# Antibody Fv design against RNA polymerase subunit omega

This site on DNA-directed RNA polymerase subunit omega from Chthoniobacterales poses a mixed chemical problem. Its helices and loops present charged arginines, small nonpolar patches and exposed backbone, so a binder has to cover the nonpolar surface without leaving polar groups buried and unpaired.

Target sequence: MTSSLLEEAFKVIPSQQLLVNVVSKRVRQLTAGHRPMVETGPRMGFSDIALKEIIEGKLKFEAATAESEDGKN

Starting Fv: VH: EVQLVQSGAEVKKPGSSVKVSCKASGGNFRDYRFSWVRQAPGQGLEWMGAIIVEFDLTNYAQKFQGRVTITADESTSTAYMELSSLRSEDTAVYYCARGPLDPDQRAYWGQGTLVTVSS VL: NFMLTQPHSVSESPGKTVTISCTRSSGKIGDYNFQWYQQRPGSAPTTVIYEDDKRPSGVPDRFSGSIDSSSNSASLTISGLKTEDEADYYCQSVDDDTDALVFGGGTKLTVL

Co-folded model of the target and the binder:
């Protein structure tokens, strides 16, 4: 994972646990055949694609449960 | 060059377990999805499960849930599939595959491992 | 859950063109990357089409893939058939709920 993308993505999802969960689920999707929602480059690994998707607001993510996320804050 | 080299053929008794290895070369092992796909004699391809190595994240086909365990060892660049409570219907060639998509945007397959379950 | 349905077998003469269909029973076939694999007898599968219509390096341009959204199907087309093309062909998609890989039942291509 590129550290600058990780820092920017953390600004969008300021929870390390939730950020890792969102990235890992998205990497599973991308490697299985879901299409990227951002422009990709040849040096961009799947984790970086997922981070860029978070930064650009392309991912509709659901927290692990409604009880574990304060989504209206 | 991408290569996936699997462990050799095995003959097992019903009720036992088998653990098949898949040593990967080419690229950064941590960056990839590894799937296990089996093929019974004269039959088609059947997905068993996968691991995303970076996150130690597994998912399994419902048919194999509770019998299959997929792991990876980054230090040896090796993925493993263990299938327990073997039955004669588990006789098949077991493939590891990297993909279906990755930086090369295609799947790579191991040579296959024949597992024969006979009494 | 969905199924990918392929014809069980197809045959055609050398030099001719064959098309192998693969129909997705539910969900839009075009929403996810779609692959085709070739498996010669006694060998592991190899990719001949990825991302619907792209060929890996080393795969001849006589192999092509397409998606037809109206019939919710994919097609693998092989022109200029050679005897070496005789193989089983599998289509593959993803279950978007589980991220499980789903294969078609396979099509045996005979070149006579």
């Amino acid at each position: 994972m590129t550290s600058s993308l990780l820092e920017e993505a953390f600004k969008v999802i300021p929870s390390q646990q939730l950020l890792v969960n969102v990235v890992s689920k998205r990497v599973r999707q991308l490697t299985a055949g879901h299409r990227p929602m951002v422009e990709t480059g040849p040096r961009m690994g799947f984790s970086d694609i997922a981070l860029k998707e978070i930064i650009e607001g392309k991912l509709k993510f659901e927290a692990a449960t409604a009880e574990s996320e304060d989504g209206k804050n | 060059e991408v290569q996936l080299v699997q462990s050799g053929a095995e003959v097992k008794k019903p009720g036992s377990s088998v653990k098949v290895s898949c040593k990967a070369s080419g690229g950064n092992f941590r960056d990839y999805r590894f799937s296990w796909v089996r093929q019974a004699p004269g039959q088609g391809l059947e997905w068993m499960g996968a691991i995303i190595v970076e996150f130690d994240l597994t998912n399994y086909a419902q048919k194999f849930q509770g019998r299959v365990t997929i792991t990876a060892d980054e230090s040896t660049s090796t993925a493993y599939m263990e299938l327990s409570s073997l039955r004669s219907e588990d006789t098949a060639v077991y493939y590891c595959a990297r993909g279906p998509l990755d930086p090369d945007q295609r799947a790579y397959w191991g040579q296959g491992t024949l597992v024969t379950v006979s009494s | 859950n969905f199924m990918l349905t392929q014809p069980h077998s197809v045959s055609e003469s050398p030099g001719k063109t064959v098309t192998i269909s693969c129909t997705r029973s539910s969900g839009k076939i075009g929403d996810y990357n779609f692959q085709w694999y070739q498996q010669r007898p006694g060998s592991a599968p190899t990719t001949v089409i990825y991302e619907d219509d792209k060929r890996p390096s080393g795969v001849p341009d006589r192999f092509s893939g397409s998606i037809d959204s109206s019939s919710n199907s994919a097609s693998l087309t092989i022109s200029g058939l050679k005897t070496e093309d005789e193989a089983d062909y599998y289509c593959q998609s993803v279950d978007d709920d589980t991220d499980a890989l789903v294969f078609g039942g396979g099509t045996k291509l005979t070149v006579l």

All structures and binding effects described here come from computation, not from measurement. Binder residues carry H: for the heavy chain or L: for the light chain, target residues have no prefix, and numbering is sequential along each chain.

At the start, CDR-H2 lies against the target helix bearing Ser24, Val27 and Arg28, while CDR-H3 meets Thr31 and Ala32. The light chain follows the loop from Gly33 to Arg35 and forms salt bridges with Arg28 and Arg35. Each design is built on and compared with the working design, the best so far, which is initially the starting Fv.

1. H:P100A + L:Y32I + L:N33H is predicted to be strongly deleterious. In the working design, H:Pro100 rests on Ala32 and L:Tyr32 on His34, while L:Asn33 hydrogen-bonds to Arg35 and, backbone to backbone, to Gly33. The new design has no reliable pose. A histidine ring may fit poorly at L:33, but the loss cannot be assigned to any one replacement.

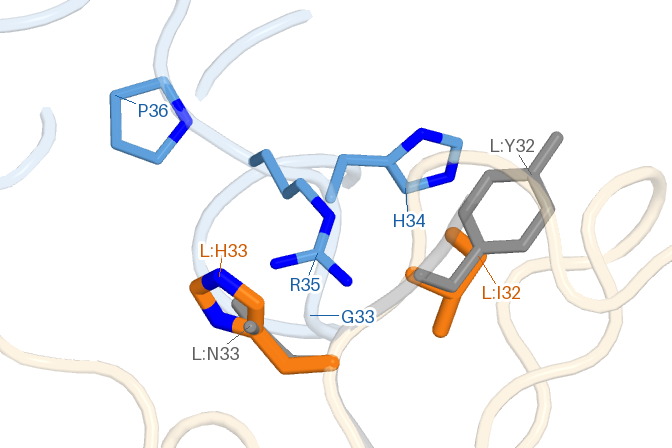
L:N33H and L:Y32I near Gly33, His34, Arg35 and Pro36, with old side chains in gray, new ones in orange and target residues in blue. Here and below, any dashes link polar atoms that lie close in one sampled model; some don't hold up in repeat predictions, and the text doesn't count them.

2. H:F55Y + L:D31G + L:N33V ranks far worse. H:Phe55 in CDR-H2 ordinarily covers Met1, Ser24 and Val27, whereas L:Asp31 only grazes Arg35. The replacements add a hydroxyl at a largely nonpolar patch, remove a negative charge and take away the amide of L:Asn33. Any of these could matter, and the modelled complex is too uncertain to separate them.

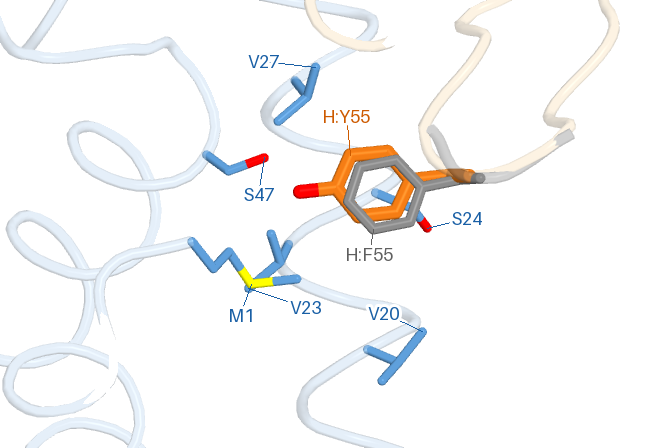
H:F55Y overlaid on the working design's pose, near Met1, Val23, Ser24 and Val27.

3. With H:F55T alone, predicted binding is much weaker. The new contacts cannot be assigned with confidence, but this time a single position is responsible. Threonine is short and polar, and probably cannot span the surface from Met1 to Val27 that the phenyl ring covers.

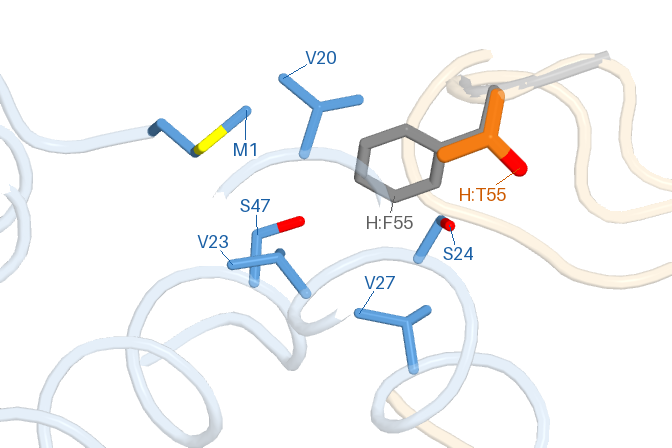
H:F55T overlaid on the working design's pose, with Met1, Ser24, Val27 and Ser47.

4. H:P103L is predicted to be roughly neutral. The CDR-H3 proline makes only marginal contact with Phe46. Leucine instead reaches Pro42, and H:Ile52 picks up Val27. These added contacts bring no clear advantage, so the starting Fv remains the working design.

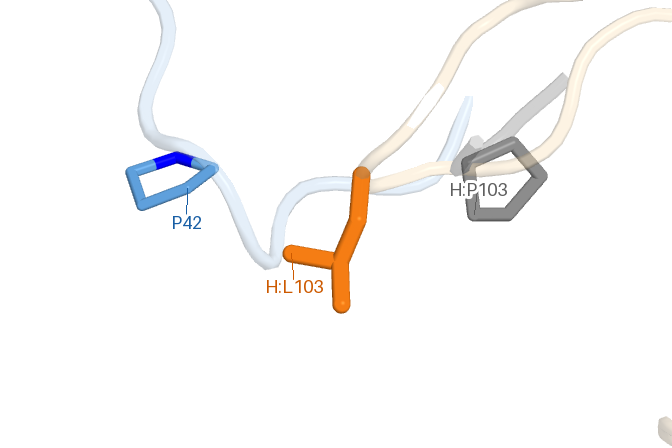
H:P103L beside Pro42, with the earlier binder overlaid on the new pose.

5. L:D52E + L:V94Q + L:D99N is expected to be a much weaker binder. In the working design, L:Asp52 pairs with Arg35, L:Asp99 pairs with Arg28, and L:Val94 sits against Ala32 and Gly33. No dependable pose emerges after the replacements. Lengthening one acid, neutralizing the other and putting a larger polar group against small target residues are all plausible causes.

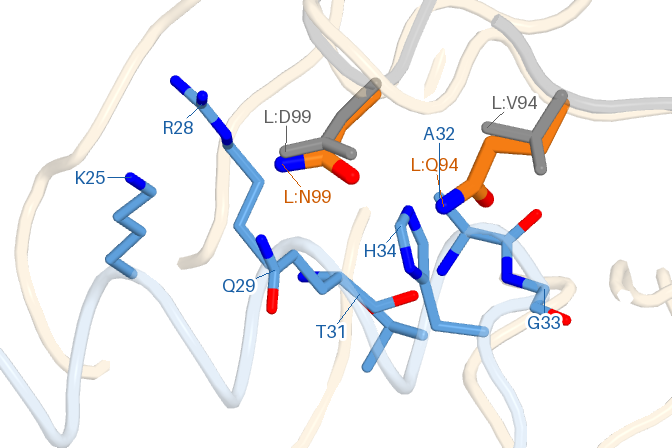
L:D99N and L:V94Q overlaid on the working design's pose, near Arg28, Ala32, Gly33 and His34.

6. Predicted binding is greatly improved by H:D102K + L:Y32H + L:D96E. Whereas H:Asp102 only brushes Phe46, lysine hydrogen-bonds to the Pro42 backbone and lies against Gly45. Its CDR-H3 neighbors also engage: H:Pro100 meets Phe46, H:Leu101 forms a backbone-to-backbone hydrogen bond with Phe46, and H:Pro103 meets Ile49. In the light chain, L:His32 retains the tyrosine's contact with His34 and backbone bond to Arg35, L:Glu96 stays peripheral, and L:Leu101 leaves Ala32. The pattern suggests that a better-seated CDR-H3 drives the gain, although the lysine is not tested alone. All three replacements enter the working design.

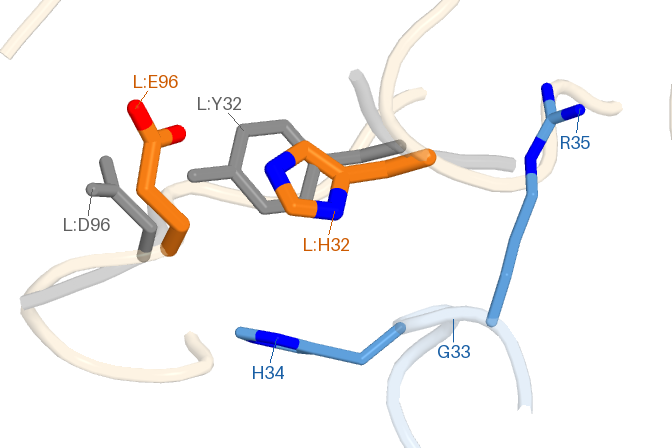
L:Y32H and L:D96E with Gly33, His34 and Arg35.

7. H:K102T + L:G30A + L:D31N ranks worse than the new working design. Threonine touches Met44 in place of the lysine's contacts with Pro42 and Gly45, and H:Pro100 loses Phe46. L:Ala30 keeps the backbone bond to Arg35, and L:Asn31 remains marginal. New contacts from H:Asn59 to Arg28 and L:Leu101 to Ala32 do not compensate. The losses point toward H:102 without excluding the light-chain replacements.

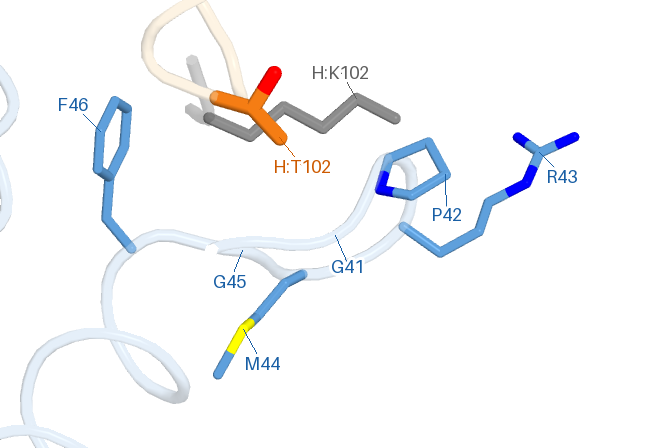
H:K102T beside the target segment from Gly41 to Phe46.

8. L:N33Y sharply reduces predicted binding. Tyrosine preserves the asparagine's backbone bond and contact with Gly33, and also lies against Arg35 and Pro36. Further contacts appear at Val27, Arg28 and Ala32, but L:His32 loses its backbone hydrogen bond to Arg35. The ring may disturb the close fit of CDR-L1 to the target loop, at a cost that extra contact does not repay.

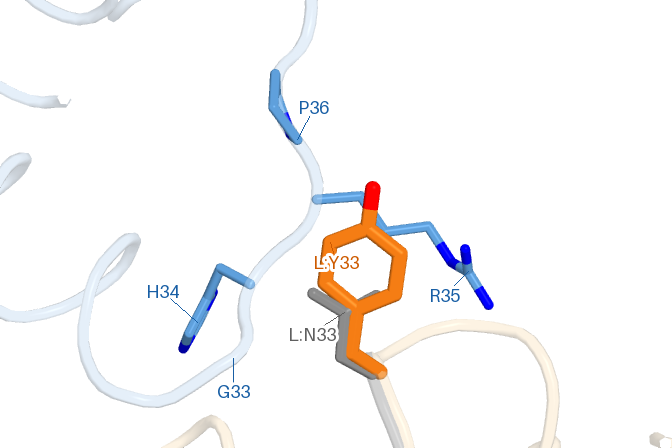
L:N33Y with Gly33, His34, Arg35 and Pro36.

9. L:E96R is predicted to be deleterious. The CDR-L3 glutamate scarcely reaches His34, whereas arginine rests against it, so the contacts do not explain the result. One possibility is that exchanging an acid for a base is unfavorable at a site containing Arg28 and Arg35.

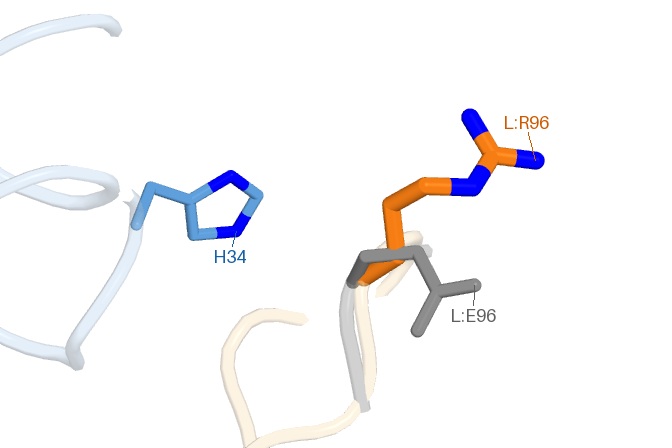
L:E96R beside His34.

10. For H:K102T + L:G30A + L:H32Y, predicted binding is weaker. The restored tyrosine and L:Ala30 make the same contacts as the residues they replace. As in design 7, threonine trades Pro42 and Gly45 for Met44, H:Pro100 loses Phe46, and contacts return at Arg28 and Ala32. This again implicates the loss of lysine, although both designs also contain L:G30A.

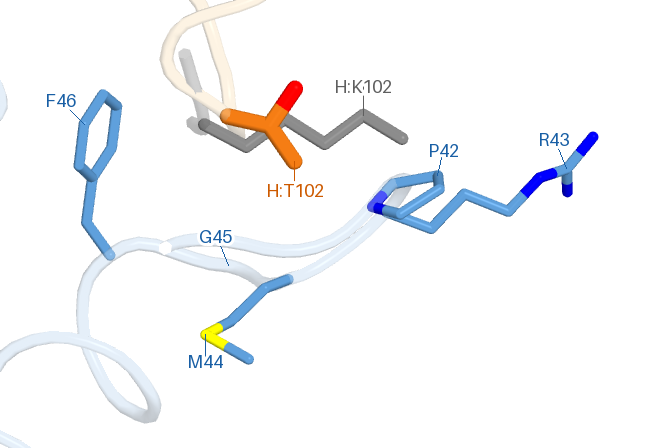
H:K102T with Pro42, Arg43, Met44, Gly45 and Phe46.

11. L:D99K is expected to give a far weaker binder. The CDR-L3 aspartate forms a salt bridge with Arg28, hydrogen-bonds to His34 and touches Gln29. The lysine design cannot be placed reliably on the target. Reversing the charge probably turns attraction to Arg28 into repulsion.

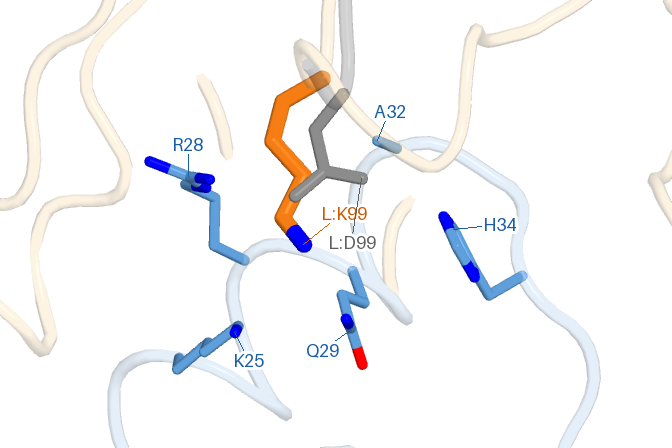
L:D99K overlaid on the working design's pose, near Lys25, Arg28, Gln29 and His34.

12. L:N33P + L:E96Q + L:D99E ranks far worse. The replacements affect the partners of Gly33 and Arg28, along with a peripheral acid, and leave no trustworthy pose. Proline removes a backbone NH and constrains CDR-L1, while glutamate keeps the charge at L:99 but extends its reach. Either could upset the polar contacts, and the individual effects remain unresolved.

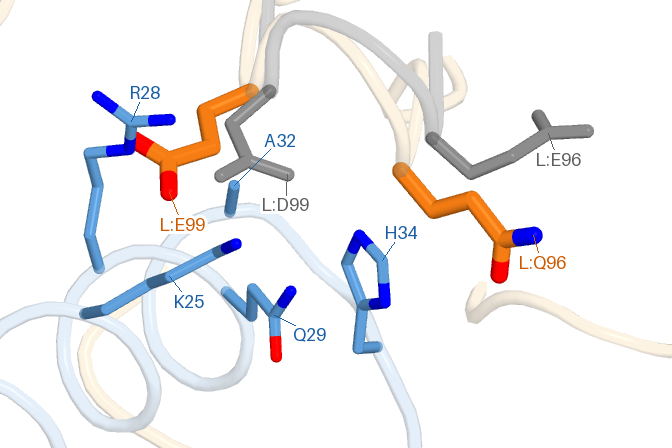
L:D99E and L:E96Q overlaid on the working design's pose, near Arg28, Gln29 and His34.

13. H:L101V is predicted to be beneficial. Valine keeps the leucine's backbone hydrogen bond with Phe46, while H:Lys102 loses contact with Gly45 and L:Val94 with Gly33. The contacts do not account for the gain, though a smaller, beta-branched side chain might favor the bound shape of CDR-H3. The replacement joins the working design.

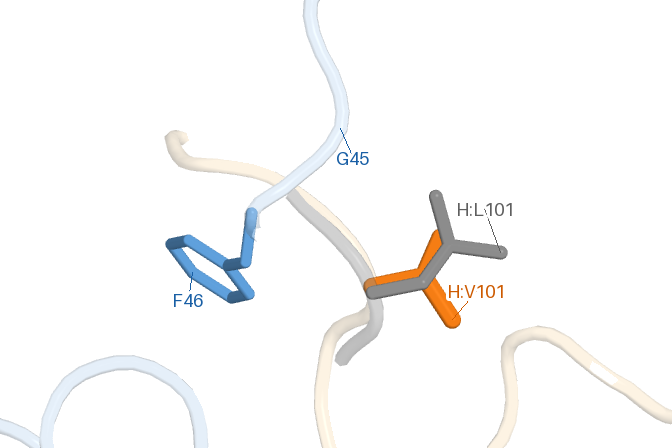
H:L101V beside Gly45 and Phe46.

14. With H:P103L on this background, predicted binding is reduced. Proline now sits against Thr40, Phe46 and Ile49. Leucine keeps Thr40 and Phe46 but exchanges Ile49 for Pro36, and other binder residues gain contacts at Arg28, Ala32 and Gly33. The same replacement is neutral in design 4, where proline is hardly engaged, which suggests that proline becomes valuable once the loop is seated.

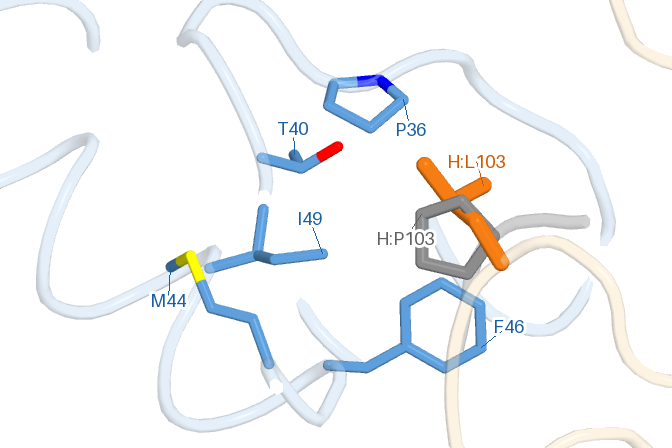
H:P103L with Pro36, Thr40, Met44, Phe46 and Ile49.

15. H:P103F makes predicted binding much weaker. Phenylalanine gives up the proline's contacts and only skims Arg43. H:Pro100 and H:Val101 lose their interactions with Phe46, and H:Lys102 loses its bond to Pro42, although L:Leu101 regains Ala32. The large ring apparently cannot take the proline's place and dislodges CDR-H3.

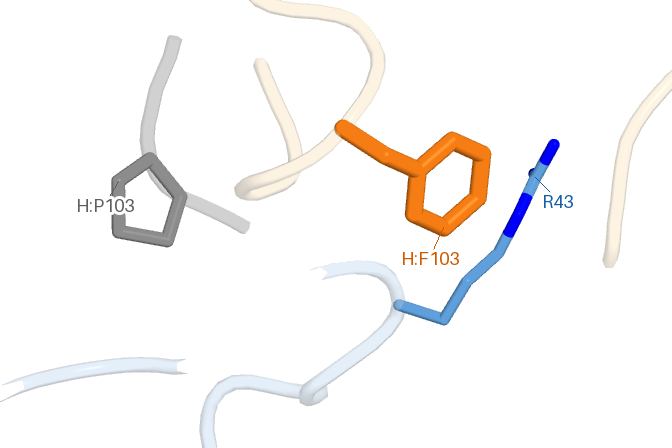
H:P103F near Arg43, with the earlier binder overlaid on the new pose.

## Final design

Design 13 is the best overall and is expected to be a much stronger binder than the starting Fv. It carries H:L101V + H:D102K + L:Y32H + L:D96E.

Final sequence: VH: EVQLVQSGAEVKKPGSSVKVSCKASGGNFRDYRFSWVRQAPGQGLEWMGAIIVEFDLTNYAQKFQGRVTITADESTSTAYMELSSLRSEDTAVYYCARGPVKPDQRAYWGQGTLVTVSS VL: NFMLTQPHSVSESPGKTVTISCTRSSGKIGDHNFQWYQQRPGSAPTTVIYEDDKRPSGVPDRFSGSIDSSSNSASLTISGLKTEDEADYYCQSVDEDTDALVFGGGTKLTVL

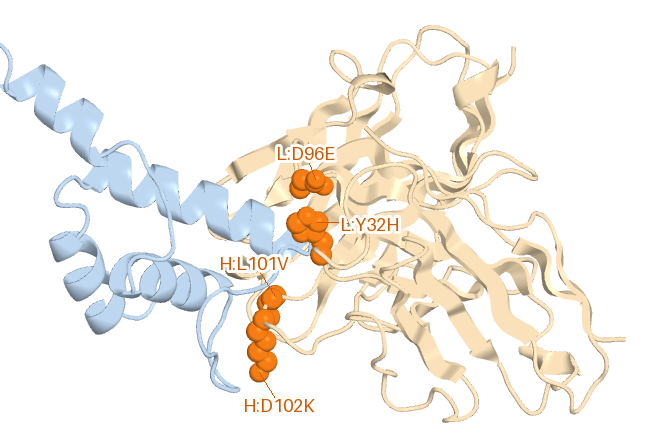
The final complex, with the target in pale blue, the binder in pale orange and side chains that differ from the start as orange spheres.

## What the predictions favor

Along the helix from Val23 to Ala32, the predictions favor hydrophobic cover. H:Phe55 supplies a broad ring over Met1, Val23, Ser24 and Val27, supported by H:Ile52 and H:Leu57, neither of which is varied. The target arginines are best met by short acids, L:Asp99 at Arg28 and L:Asp52 at Arg35, with the more direct evidence at L:99.

Against Gly33 to Arg35, the favored arrangement uses backbone hydrogen bonds from L:Gly30, L:His32 and a compact, polar L:Asn33. Around Pro42, Phe46 and Ile49, it uses a closely fitted CDR-H3, with prolines at H:100 and H:103, valine at H:101 and, probably, a long hydrogen-bond donor such as lysine at H:102.

The predictions argue against a small polar residue at H:55, positive charge at L:96 or L:99, and bulky side chains at L:33 or a seated H:103. On this target, they favor preserving backbone hydrogen bonds and salt bridges over adding side-chain contact.